Target, a CheW-like domain-containing protein from an Oceanospirillaceae bacterium: MSASEDDTVLLDYLSSLLLVPEAAPVPVLQPCLKVMLGHQALLLPLSELGGMQAVCGPLTKTSSNQWCLDPYSPLELFDLRAVLGLEACDYTDANWQGHRLKLKSGQQSVLVDQIIGPQKSSAGQVWHQFNGLGYTLVSA

Starting binder, a nanobody (VHH) of 116 residues: EVQLVESGGGQVETGGSLRLSCQASGSTSSIKFEAWFRQRPGKEREFVATIMVSDGSTTYGSSVKGRFTISRDNAKSTVYLQMNSLKPEDTAVYYCYAYIDDDDSWGQGTQVTVSS

Folding the sequences together gives this model.
């Protein structure tokens, strides 16, 4: 009884049930940007970023409940904290400061609390995807 | 291939100012963004500032925001860091960094020393 093909089919089925996005592995030694969301560090591939911009609170929300930097020119800002199940950040706080990271492939952006610096990807990292942006969780 | 050379470091008193320069050479039209990092004594290297070549947008580390300004002269492929209101905790080796299409480059660093 060969379990190899059955295991592959079962794993694919379980992956779809868990709704975990499968991401292509990021090549080893690819330049990434290490950032902080609260106390959680992530690596984001630099090849997927098209811009970096300082932002500070207070932010406002659109009528569709999306954060925006400028109520006259709303942007597609996605709260990666919610995707990761992290504690929510109060972007209405005028003392909050952070960075907008623009995605290369579109109009979308993510907000991060801190940029730590460049760091290359390494073997054994588990990569995920959010709105076309790859990421992996790393220690701070 | 891009080579980066920093200059402008030195010793200055608390409250003073310095301007760092980073001259890029080689395949400079491939640079996507440039940044400054610093390593304070006994600390890990930390982010200071970055500028995107495509649109000139910038962002800063929280400890330097409002005091430091990054800028770029595209014709000269030179990035600058204007450092005002310097404090002893700004004493560090400052490094220039450039990102180039799935590769990167670092300068050798320039020492900034702020005396009290």

Residues are numbered sequentially along each chain, not by an antibody scheme. Every structure and binding outcome here comes from computation, and none from measurement.

The site combines a short helix, bearing target Leu46 and Ser47, with strands that present Met52, Ala54, Ile115 and Pro118. The binder's CDR2 lies along the Gly50–Ala54 stretch, CDR1 and CDR3 reach the helix, and framework aromatics cover Ile115 through Pro118. Target Lys102 and Lys120 supply positive charge. Each mutant is compared with the parent sequence, meaning the best design so far.

The first mutation is Asp104→Glu in CDR3, where the aspartate forms a salt bridge with target Lys120. Predicted binding is weaker than that of the parent sequence. The mutant has no reliable docked structure. Since the charge is conserved, the extra methylene may place the carboxylate poorly.

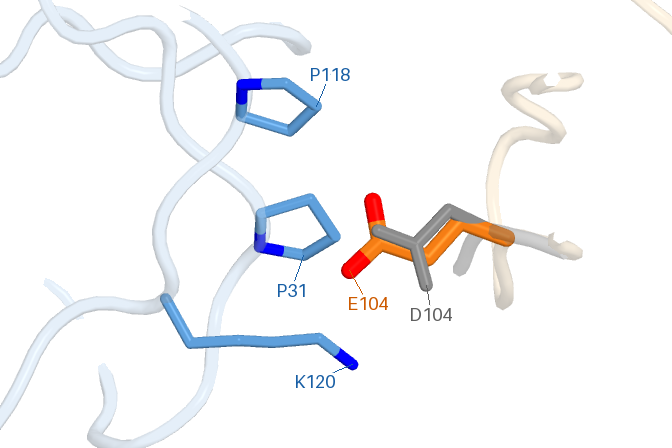
Asp104→Glu overlaid on the parent pose near target Pro31, Pro118 and Lys120, with the old side chain gray, the new one orange and target residues blue. These views use one predicted model apiece and draw its polar contacts as dashes; the discussion ignores those that don't recur across predictions.

Ser57→Trp replaces a CDR2 serine that hydrogen-bonds to the backbone of target Met52. In the prediction, this binder underperforms the parent sequence. Its position on the target is uncertain, but a bulky indole plausibly fits badly where a small polar group meets the strand.

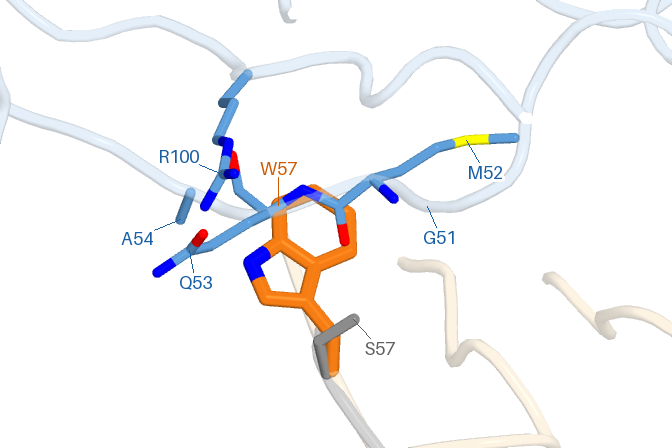
Ser57→Trp overlaid on the parent pose, with target Gly51 through Ala54 and Arg100.

Nearby in CDR2, Asp55 pairs with target Lys102. The mutation Asp55→Asn leaves the modelled hold on the target looser, and no binding mode emerges with confidence. Asparagine has nearly the same shape but is neutral, which suggests that the charge itself matters.

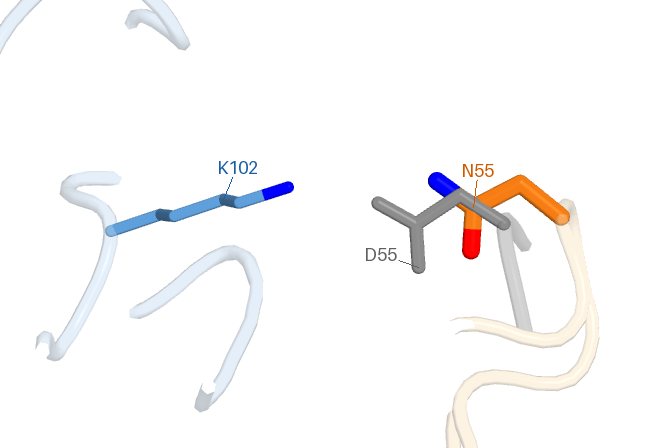
Asp55→Asn and target Lys102.

Tyr99 of CDR3 rests against target Pro31 and Leu46 and hydrogen-bonds to the Ser47 backbone. The Tyr99→Ser form is predicted to grip the target far less tightly. Its docking is unresolved. Serine keeps a hydroxyl, but probably can neither fill the ring's space nor reach the same partner.

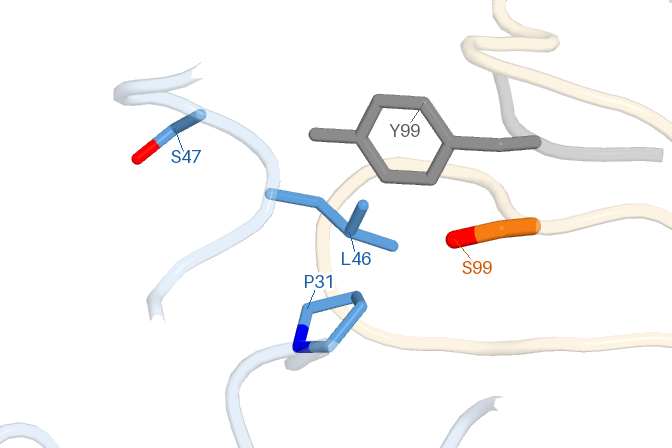
Tyr99→Ser with target Pro31, Leu46 and Ser47.

Tyr99→Phe keeps the ring that meets target Pro31 and Leu46 and removes only the hydroxyl. Computed binding is weaker than the parent's, though the drop is smaller than with serine. No dependable pose results. The comparison suggests that the ring and the hydrogen bond to target Ser47 both contribute.

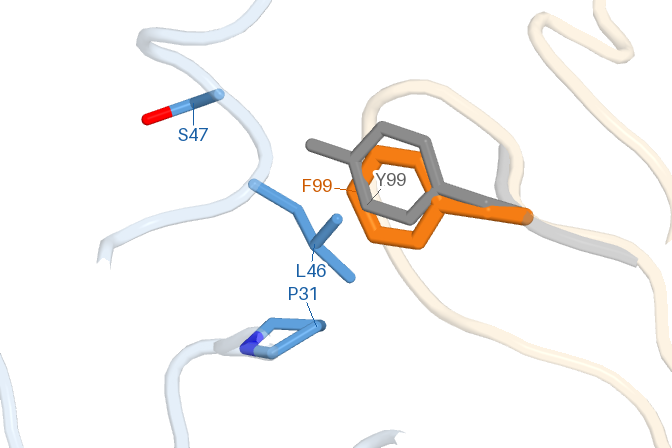
Tyr99→Phe overlaid on the parent pose, with target Pro31, Leu46 and Ser47.

Asp102→Gln alters a CDR3 residue that only grazes target Gln30, Pro31 and Ser47. This mutant is expected to bind less well than the parent sequence, and it cannot be placed with confidence. Such faint contacts do not explain the loss.

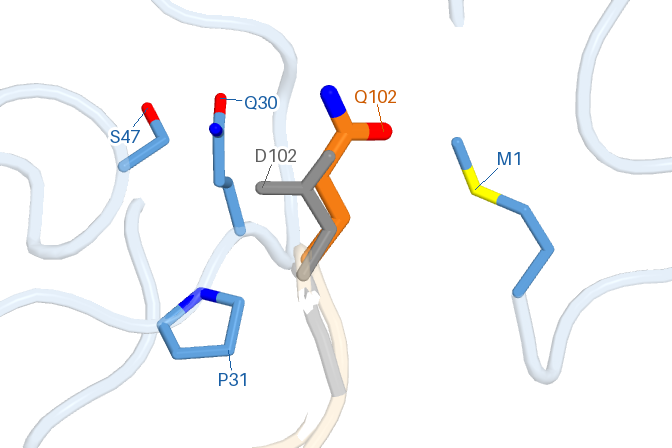
Asp102→Gln with target Met1, Gln30, Pro31 and Ser47.

The binder's Tyr97, also in CDR3, lies against target Pro118. Tyr97→Val makes the predicted hold far looser, leaving the arrangement of the complex in doubt. Aromatic faces pair well with proline rings, and valine, although hydrophobic, is probably too short to supply that surface.

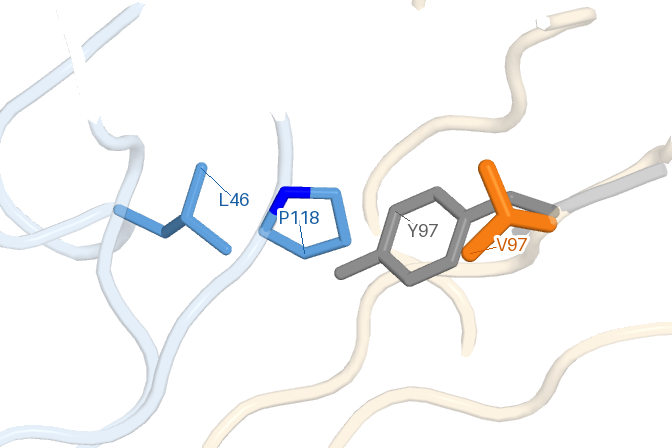
Tyr97→Val with target Leu46 and Pro118.

Ser57→Tyr changes the CDR2 residue bonded to the backbone of target Met52. The tyrosine form grips less tightly in the model and has no trustworthy pose. Its hydroxyl sits much farther out than serine's, and, as with tryptophan, a large ring seems ill suited to this spot.

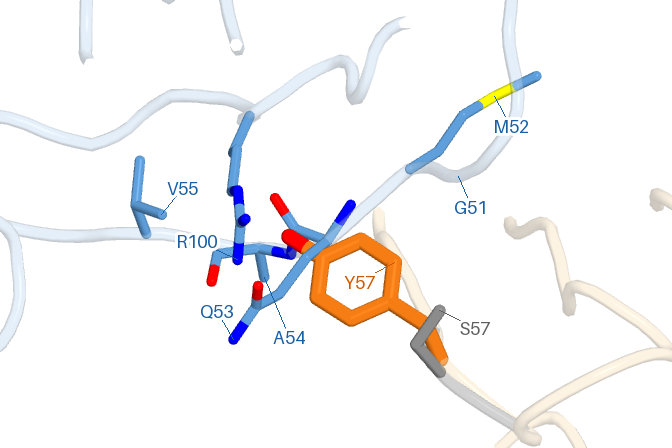
Ser57→Tyr overlaid on the parent pose, with target Gly51 through Val55 and Arg100.

Thr59→Leu replaces a CDR2 residue that contacts target Gln53, Ala54 and His99, with hydrogen bonds to the Ala54 backbone and to His99. Against the parent sequence, predicted binding is much weaker. The model settles on no convincing complex. Leucine is larger and lacks a hydroxyl, so it likely disrupts a snug polar fit.

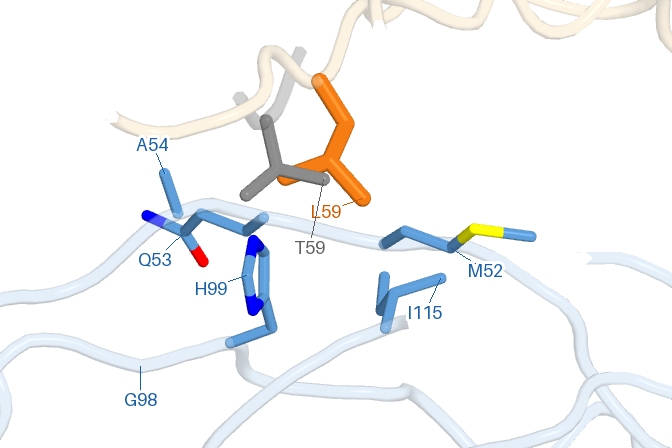
Thr59→Leu with target Met52 through Ala54, Gly98, His99 and Ile115.

Tyr99→Asn puts an amide in place of the CDR3 side chain that meets target Pro31, Leu46 and Ser47. The binder is computed to underperform the parent sequence by a wide margin, and its placement is unclear. Together with the serine mutant, this implies that hydrogen-bonding ability cannot substitute for the ring.

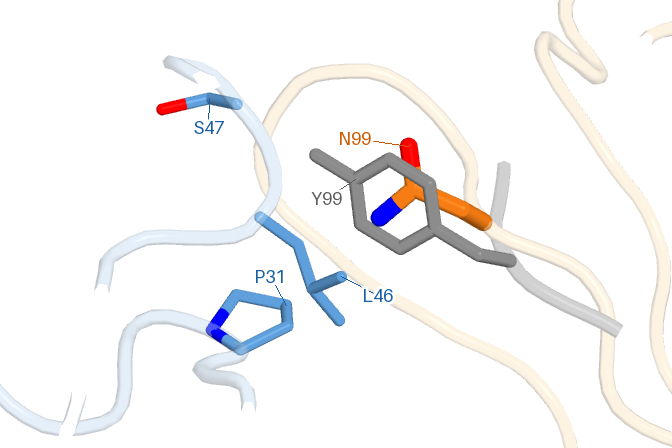
Tyr99→Asn with target Pro31, Leu46 and Ser47.

Asp102→Ser shortens the CDR3 side chain that brushes target Gln30, Pro31 and Ser47. The expected hold is looser than the parent's. Serine retains only a faint contact with Pro31, and again the contacts offer little explanation. Both replacements here remove a negative charge, which may help shape the loop or attract the target from a distance.

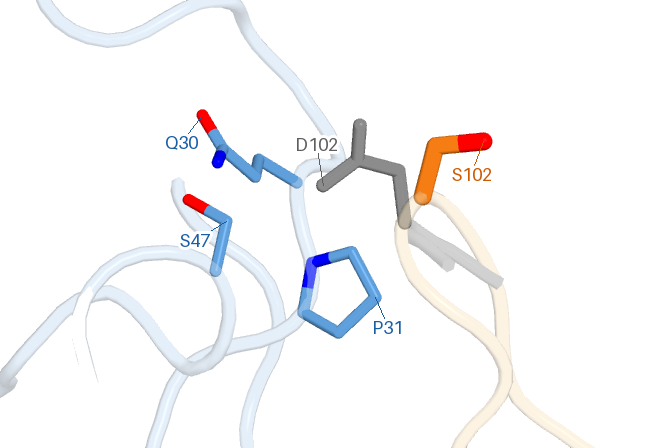
Asp102→Ser with target Gln30, Pro31 and Ser47.

Ser57→Asp places a carboxylate at the CDR2 position that hydrogen-bonds to the target Met52 backbone. This form is predicted to grip the target far more tightly. The aspartate trades that bond for a salt bridge with target Lys102, already the partner of binder Asp55. Unlike the aromatics, it is compact and complements the nearby charge, which probably accounts for the gain. The mutant becomes the parent sequence.

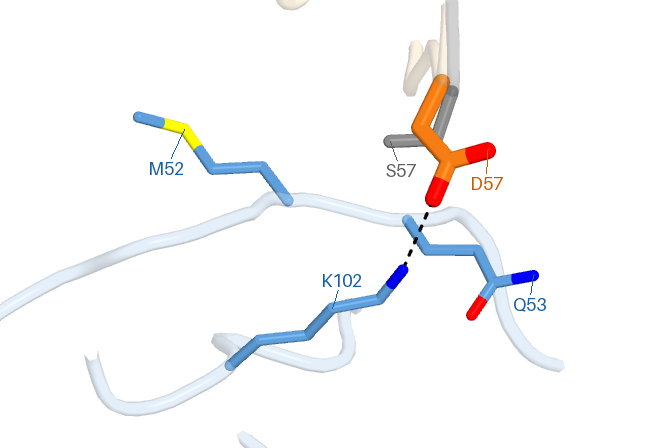
Ser57→Asp with target Met52, Gln53 and Lys102.

On this background, Lys32→Tyr changes a CDR1 residue with no consistent target contact. Modelled binding is much weaker than that of the parent sequence. The tyrosine does pack against target Lys104, so the contacts do not account for the result. An added contact need not improve a design, and Lys32 is retained.

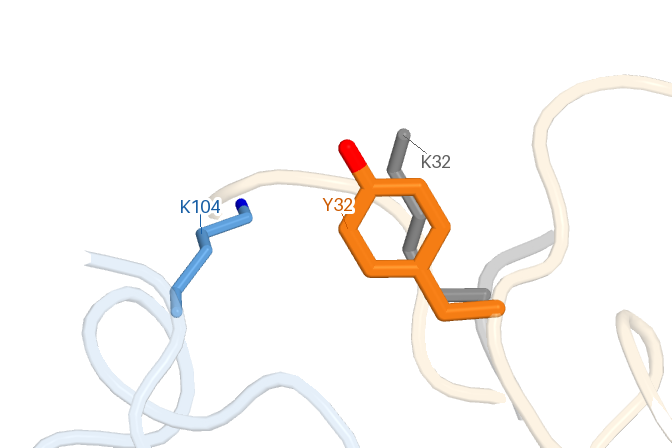
Lys32→Tyr and target Lys104.

In the current parent sequence, Asp103 of CDR3 forms a salt bridge with target Lys120. With Asp103→Tyr, the binder falls far short of that parent in predicted binding. No pose is well supported. Losing the ion pair is a likely cause, though the ring's bulk may also contribute.

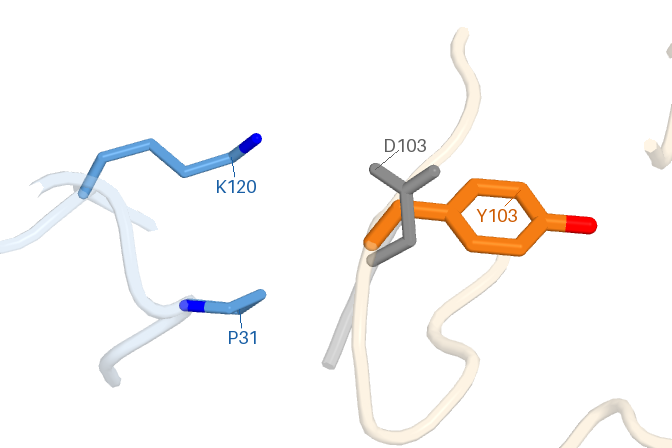
Asp103→Tyr overlaid on the parent pose, with target Pro31 and Lys120.

Tyr97→Trp enlarges the CDR3 ring that lies against target Pro118. The mutation leaves the predicted hold tighter than the parent's. Tryptophan keeps the Pro118 contact and also reaches target Leu46, while binder Phe33 leaves Leu46 and gains contacts with target Leu49, Gly50 and Gly51. The order of valine, tyrosine and tryptophan suggests that a broad aromatic surface suits this space, although the repacking of Phe33 may share the credit. This mutation is carried forward.

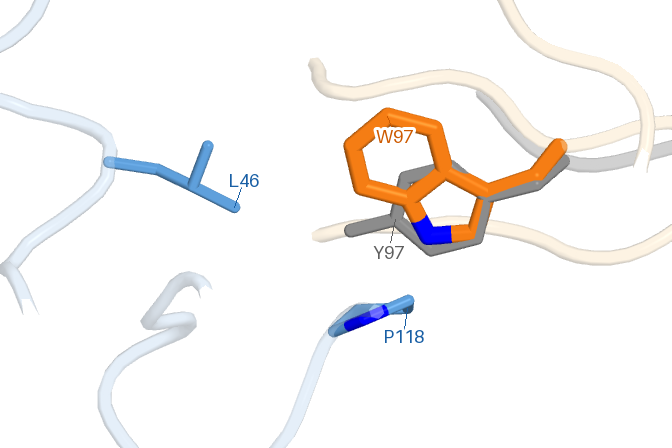
Tyr97→Trp with target Leu46 and Pro118.

The best design overall carries Ser57→Asp and Tyr97→Trp. Its interface is modelled with confidence, and it is predicted to bind far better than the starting nanobody.

Final sequence: EVQLVESGGGQVETGGSLRLSCQASGSTSSIKFEAWFRQRPGKEREFVATIMVSDGDTTYGSSVKGRFTISRDNAKSTVYLQMNSLKPEDTAVYYCWAYIDDDDSWGQGTQVTVSS

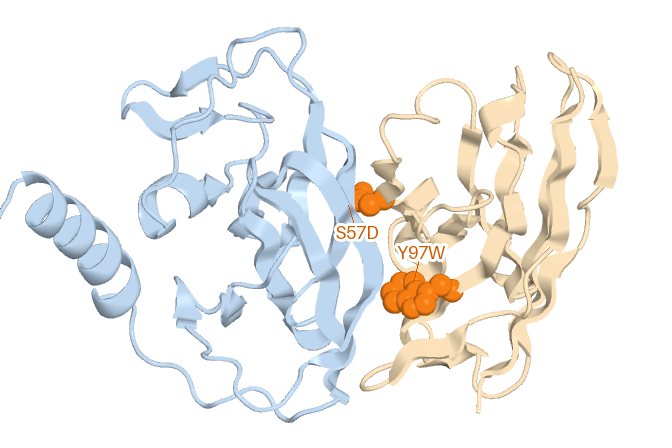
The whole final complex, with the target pale blue, the binder pale orange and the side chains that differ from the start as orange spheres.

For this target, the predictions favor an aromatic center flanked by short acidic side chains. Binder position 97 does best with tryptophan, spanning target Leu46 and Pro118. Position 99 favors tyrosine, whose ring covers target Pro31 and Leu46 while its hydroxyl is the likely partner of the Ser47 backbone. Aspartates at binder positions 55 and 57 meet target Lys102, and those at 103 and 104 meet target Lys120. Binder Thr59 provides a small polar fit against target Ala54 and His99, beside a backbone hydrogen bond from binder Thr58 to Ala54. The binder's Phe33, Phe37, Phe47, Thr50, Met52 and Trp106 complete the packing, but their individual importance is untested.

The predictions argue against small side chains at binder positions 97 and 99, large rings at 57, leucine at 59, removing the charge at 55 or 103, and lengthening Asp104. They also favor keeping binder Asp102 and Lys32, even though the former has only faint contacts and the latter lies near the like charge of target Lys104.